A stretch of mostly helical surface near the start of the target's chain, a few short loops and parts of two later helices make up the patch our binder covered. The target was a replication initiation protein from Pseudomonas, possibly just one domain of it, and the binder was a nanobody.

Target sequence: MTNALTRAGHGLTLAEKRIVGCAVSKLDSYKAIRPGDVPITRITAAEYVDAFGVDLTTAYEQLQDAAKQLYNRSITFYEAASKRSGKPLPPTRVQMRWVGQVKYQEGEGWVELHWWPALLPHLTGLR

Starting nanobody: QVQLVESGGGLVQPGRSLRLSCAASGYTGSILYMAWYRQAPGKQRELVASIFLDTVLGYADSVKGRFTISRDNGKNTVYLQMNSLKPEDTAVYYCNVDVGKYWGQGTQVTVSS

Every structure and binding effect here is a model prediction, and none should be taken as an experimental finding. Residues are numbered sequentially along each chain, without an antibody numbering scheme.

## Round 1: Asp98→Lys

We began with Asp98→Lys in CDR3, and predicted affinity improved over the starting design. The aspartate had rested against the target's Val24, whereas the lysine only brushed that residue and a few others. The whole binder shifted. Its Tyr33 gained contact with the target's Val24 and Ser25, and its Lys64 hydrogen-bonded to the target's Gly53 backbone, while its Asp54 and Val99 gave up contacts. The benefit may have come from this reseating, and we kept the lysine.

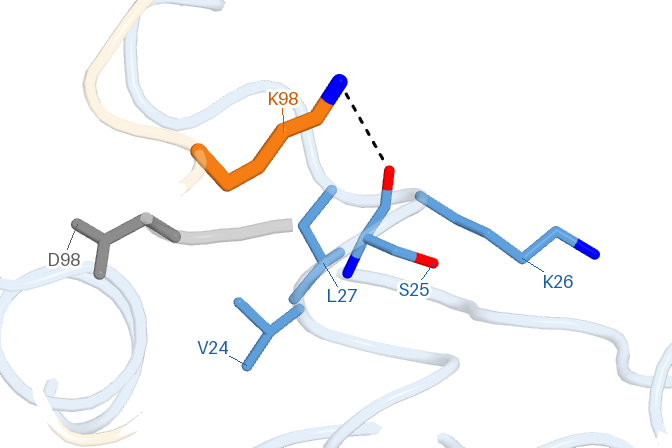
Asp98→Lys near Val24 and Ser25, with the old binder laid onto the new pose, the old side chain gray, the new one orange and target residues blue. Only one of the repeated predictions is pictured each time, with dashes for its possible hydrogen bonds; a bond that most other predictions lack is treated as absent in the text.

## Round 2: Leu32→Phe

Leu32→Phe in CDR1 likely made a tighter binder than the best design so far. The leucine had lain against the target's Leu5 and Leu123; the ring kept both and reached Thr6, plausibly filling this hydrophobic patch better. The binder's Asp54 also recovered a hydrogen bond to the target's His10. Phe32 was carried forward.

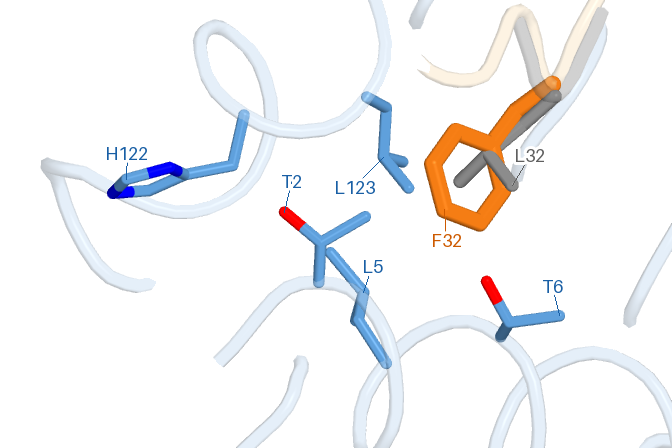
Leu32→Phe beside the target's Leu5, Thr6 and Leu123.

## Round 3: Ser50→Val

With Ser50→Val in CDR2, the nanobody was predicted to bind less well. Serine had grazed the target's Phe52, and valine grazed the target's Ala51 instead. Such faint contacts do not explain the loss. We kept serine.

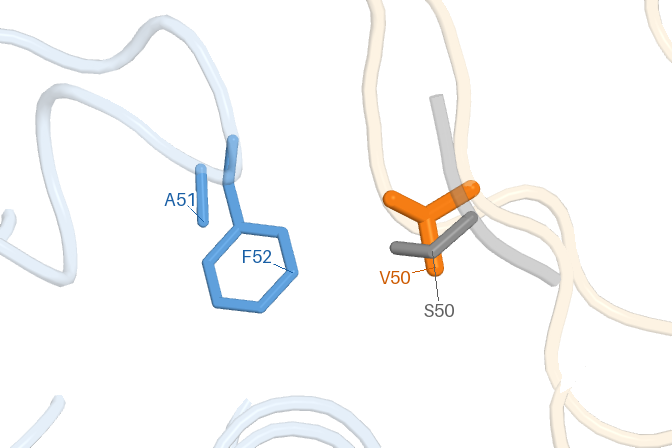
Ser50→Val near the target's Ala51 and Phe52.

## Round 4: Phe52→Leu

Our model estimated that Phe52→Leu, in the binder's CDR2, diminished binding. Leucine touched the target's Lys17 and Val20 just as the ring had. Nearby, though, the binder's Leu53 gained the target's Thr6, while its Phe32 lost both Thr6 and Leu5. The ring may have helped to position its neighbors, and it stayed.

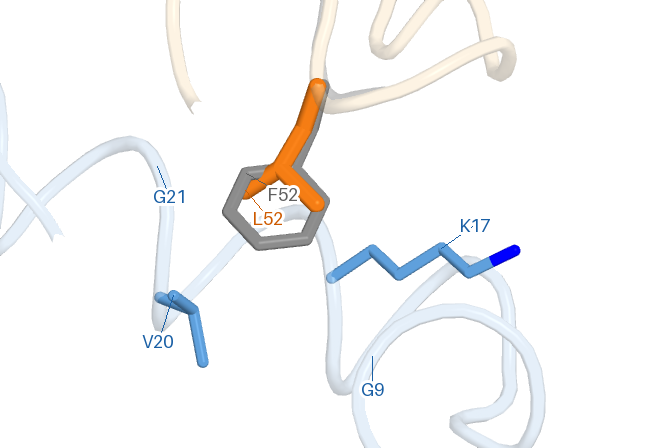
Phe52→Leu facing the target's Lys17 and Val20.

## Round 5: Tyr27→Lys and Val99→Pro

For the variant with Tyr27→Lys in CDR1 and Val99→Pro in CDR3, binding probably improved. Tyrosine had skimmed the target's Gly125, and lysine found no lasting partner. Valine had hardly reached the target's Thr124, whereas proline settled against Leu123 and Thr124, perhaps also stiffening the loop.

The binder's Lys98 now formed a salt bridge with the target's Asp28, and its Phe32 traded the target's Thr6 for Val24, though the hydrogen bond to the target's His10 went again. We could not divide the credit between the mutations, and together they became part of the best design so far.

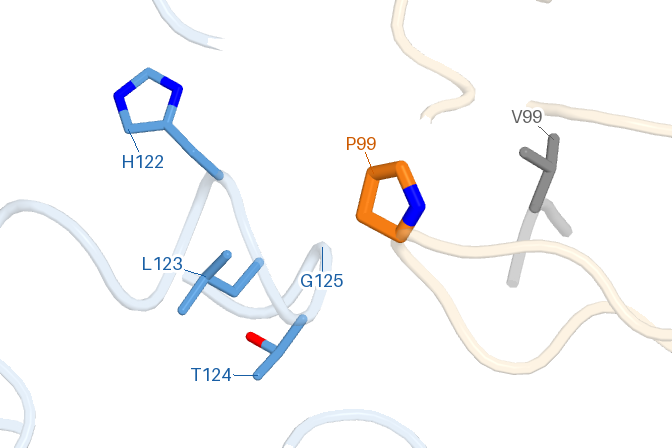
Val99→Pro beside the target's Leu123 and Thr124, with the old binder laid onto the new pose.

## Round 6: Phe52→Glu

Next came Phe52→Glu, and predicted affinity fell sharply. The binder's ring had covered the target's Gly9, Lys17 and Val20; with glutamate, the complex could not be modelled reliably. Despite the nearby lysine, this spot probably called for a nonpolar surface, where burying a charge would be costly. We discarded the mutation.

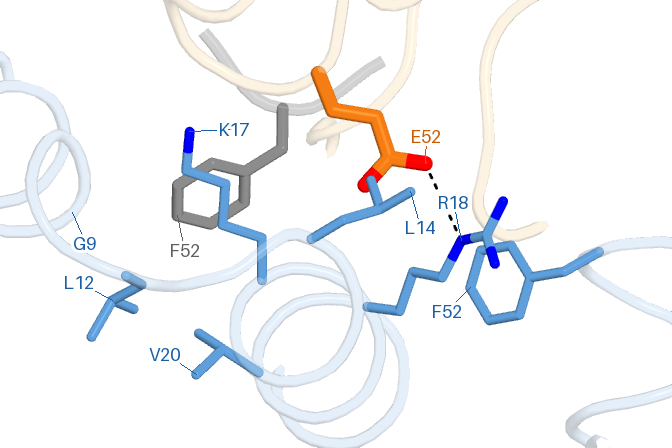
Phe52→Glu among the target's Gly9, Lys17 and Val20.

## Round 7: Phe32→Gly and Leu57→Ile

Phe32→Gly with Leu57→Ile likely made a much looser binder. Phe32 had spanned the target's Leu5, Val24 and Leu123. Leu57, in CDR2, had lain against the target's Lys17, Arg18 and Phe52, with its backbone hydrogen-bonded to Arg18. No dependable pose emerged for the variant. Removing a whole ring seems costly, but isoleucine's different branching could also have contributed. Neither change was kept.

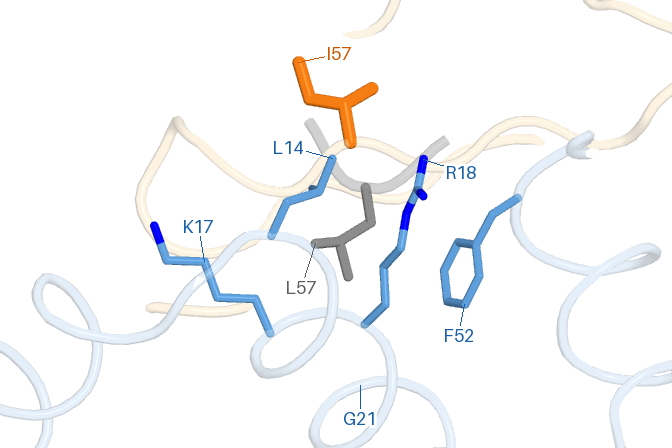
Leu57→Ile near the target's Lys17, Arg18 and Phe52, with the variant laid onto the earlier design's pose.

## Round 8: Leu57→Gln

Leu57→Gln was predicted to make the nanobody bind worse. Glutamine still touched the target's Phe52, added Gly21 and hydrogen-bonded to the Cys22 backbone, but it lost leucine's contacts with Lys17 and Arg18. Even a new salt bridge from the binder's Asp54 to the target's Lys17 did not compensate. Leucine probably fitted better along the hydrocarbon stems of those basic residues, and we retained it.

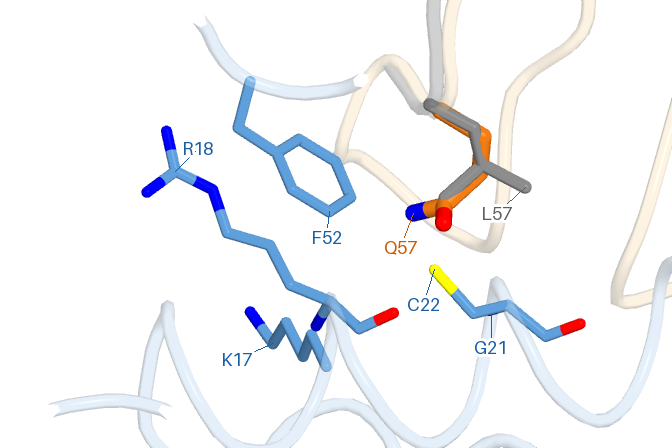
Leu57→Gln among the target's Lys17, Arg18, Gly21, Cys22 and Phe52.

## Round 9: Phe52→Tyr and Tyr59→Trp

By our model's estimate, Phe52→Tyr with Tyr59→Trp, both in CDR2, weakened binding. The new tyrosine kept the ring's contacts with the target's Gly9, Lys17 and Val20, and tryptophan preserved the main-chain hydrogen bond to the target's Gly53. These unchanged contacts left the decline unexplained, and we could not assign it to either mutation. Both were dropped.

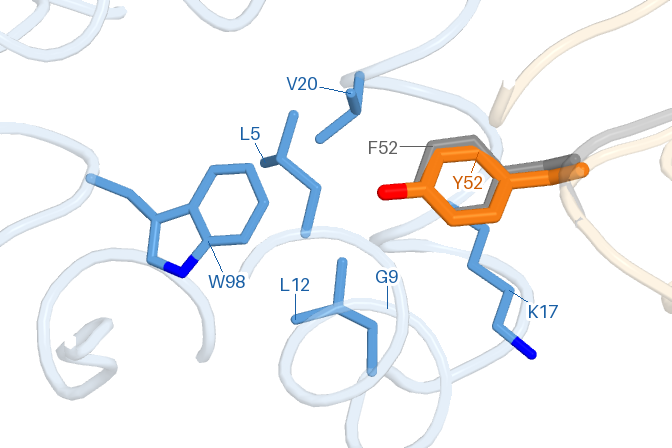
Phe52→Tyr against the target's Gly9, Lys17 and Val20.

## Round 10: Gly29→Tyr

For the Gly29→Tyr variant in CDR1, binding probably deteriorated. Glycine had no persistent contact with the target, and tyrosine merely skimmed the target's Gly125. The interface offered no clear reason, although glycine can allow loop shapes that other residues resist. Glycine stayed.

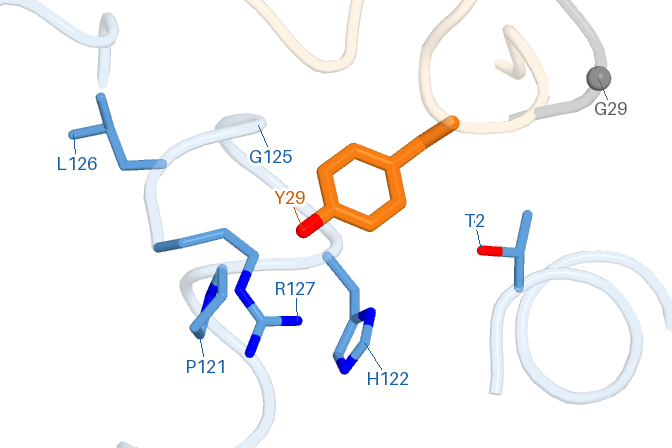
Gly29→Tyr near the target's Gly125, with the old binder laid onto the new pose.

## Round 11: Lys98→Asp

We then tried the reversal Lys98→Asp, and predicted affinity dropped steeply. Aspartate still touched the target's Val24, but the salt bridge to Asp28 was gone. The binder shifted, losing both hydrogen bonds to the target's Gly53 and the contact between its own Phe32 and the target's Val24. Together with the first round, this suggested that a positive charge suited the neighborhood of Asp28 better than a negative one. We kept lysine.

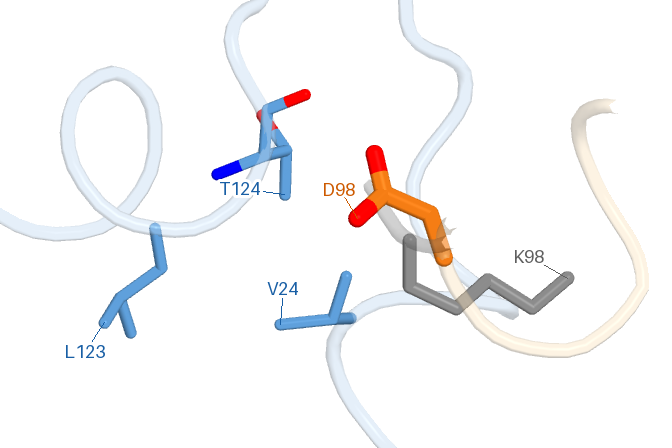
Lys98→Asp near the target's Val24, Leu123 and Thr124, with the old binder laid onto the new pose.

## Round 12: Gly29→Leu

Gly29→Leu likely left the binder far looser than the best design so far. Neither residue made steady contact with the target, yet the binder's Phe32, Tyr33 and Leu47 lost the target's Val24, Gly21 and Ala51, respectively. New contacts from the binder's Phe32 and Asp54 did not make up for it. As with tyrosine, a side chain here may have disturbed the shape of CDR1, so glycine remained.

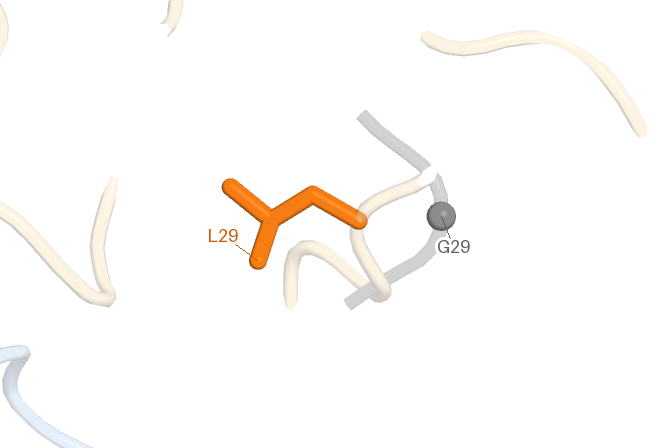
Gly29→Leu, with no target residue close enough to be drawn.

## Round 13: Tyr33→Ser

With Tyr33→Ser in CDR1, the nanobody was expected to bind far worse. Tyrosine had lain over the target's Gly21, and the serine variant gave no trustworthy pose. A helical glycine leaves a shallow hollow that a ring can cover, and serine was presumably too short to do so. We set it aside.

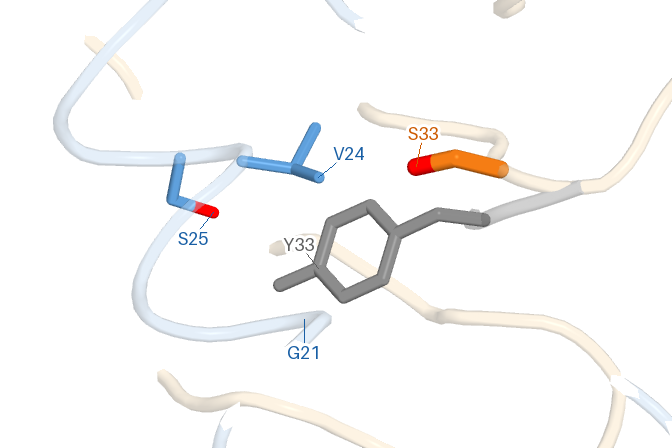
Tyr33→Ser opposite the target's Gly21, Val24 and Ser25.

## Round 14: Tyr33→Phe and Leu53→Ser

Our model estimated that Tyr33→Phe with Leu53→Ser reduced binding. Phenylalanine kept the target's Gly21 and added Val24. In CDR2, leucine had covered the target's Thr6, Gly9 and His10, while serine only brushed Thr6. That lost packing was the likelier cause, though neither mutation was tested alone. We kept neither.

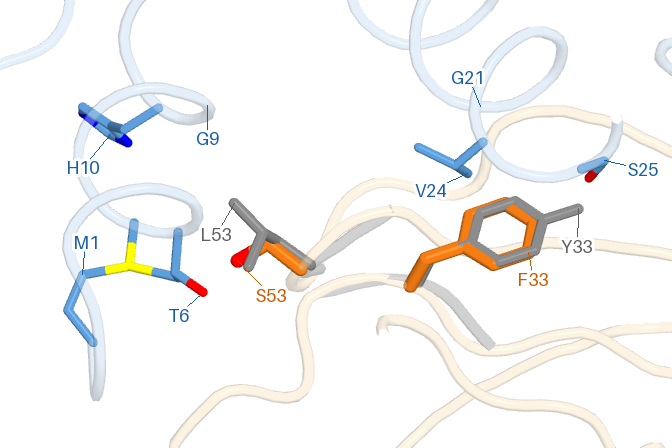
Leu53→Ser and Tyr33→Phe, with the target's Thr6, Gly9, His10, Gly21 and Val24.

## Round 15: Ser30→Pro and Leu53→Lys

For Ser30→Pro combined with Leu53→Lys, binding probably deteriorated severely. Ser30, in CDR1, had no stable target contact, while Leu53 had covered the target's Thr6, Gly9 and His10. The variant could not be placed with confidence. Proline might have distorted the loop, lysine might have put a charge where nonpolar packing was needed, or both. The pair was discarded.

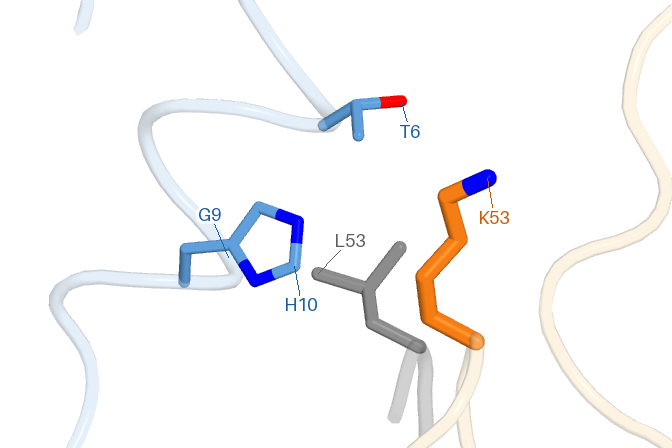
Leu53→Lys by the target's Thr6, Gly9 and His10.

## Round 16: Ser30→Ala and Phe52→Ile

We tried Ser30→Ala with Phe52→Ile, and predicted affinity declined. Like serine, alanine made no lasting contact. Isoleucine held the target's Lys17 and Val20 but lost Gly9. The binder's Phe32 moved from the target's Val24 to Val20, and its Pro99 lost the target's Thr124. This echoed the leucine result at position 52, though alanine's share was unknown. Neither mutation was retained.

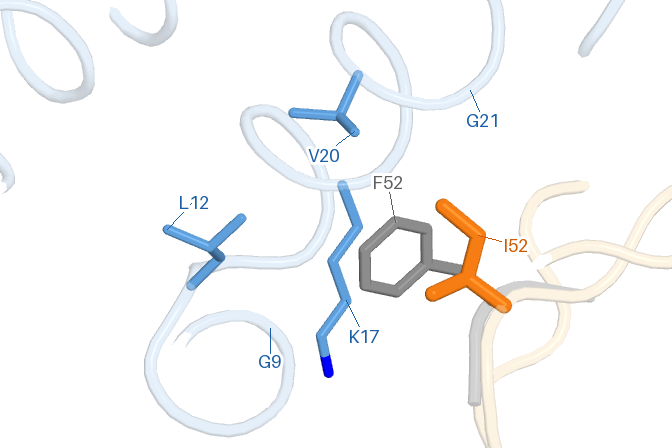
Phe52→Ile beside the target's Gly9, Lys17 and Val20.

## The resulting design

The best design overall came from round 5 and carried Tyr27→Lys, Leu32→Phe, Asp98→Lys and Val99→Pro. Its interface was modelled with confidence, and it was predicted to bind far better than the starting nanobody.

Final sequence: QVQLVESGGGLVQPGRSLRLSCAASGKTGSIFYMAWYRQAPGKQRELVASIFLDTVLGYADSVKGRFTISRDNGKNTVYLQMNSLKPEDTAVYYCNVKPGKYWGQGTQVTVSS

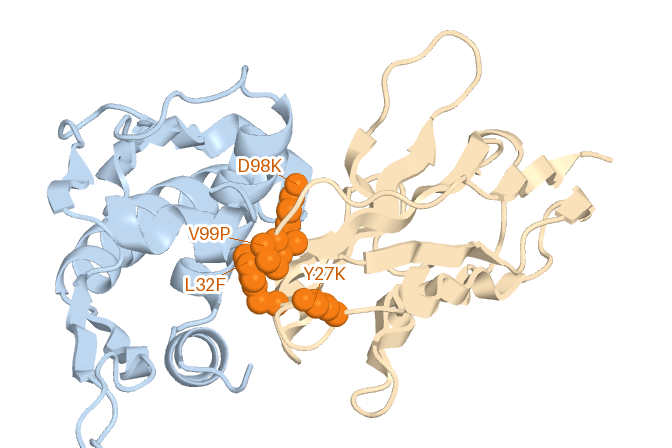
The whole final complex, with the target pale blue, the binder pale orange and side chains that differ from the start as orange spheres.

## What this target wants

The predictions favored three aromatic side chains on the binder: Phe32 across the target's Leu5, Val24 and Leu123, Tyr33 over its Gly21, and Phe52 against its Gly9, Lys17 and Val20. Beside them, they favored leucine at binder position 57, along the target's Lys17, Arg18 and Phe52, and probably at 53, over its Thr6, Gly9 and His10.

In CDR3, they favored a positive Lys98 within reach of the target's Asp28. Pro99 fitted against the target's Leu123 and Thr124, though it was only tested alongside Lys27. Hydrogen bonds completed the modelled interface, running from the binder's Thr55 to the target's Lys17, from Tyr59 and Lys64 to its Gly53, and from Gly100 to its Thr124.

The predictions argued against shrinking the binder's rings, putting an acid at 52 or 98, or replacing Leu57 with polar glutamine. They also disfavored valine at 50 and bulky replacements for Gly29, two positions that mattered despite making almost no contact with the target.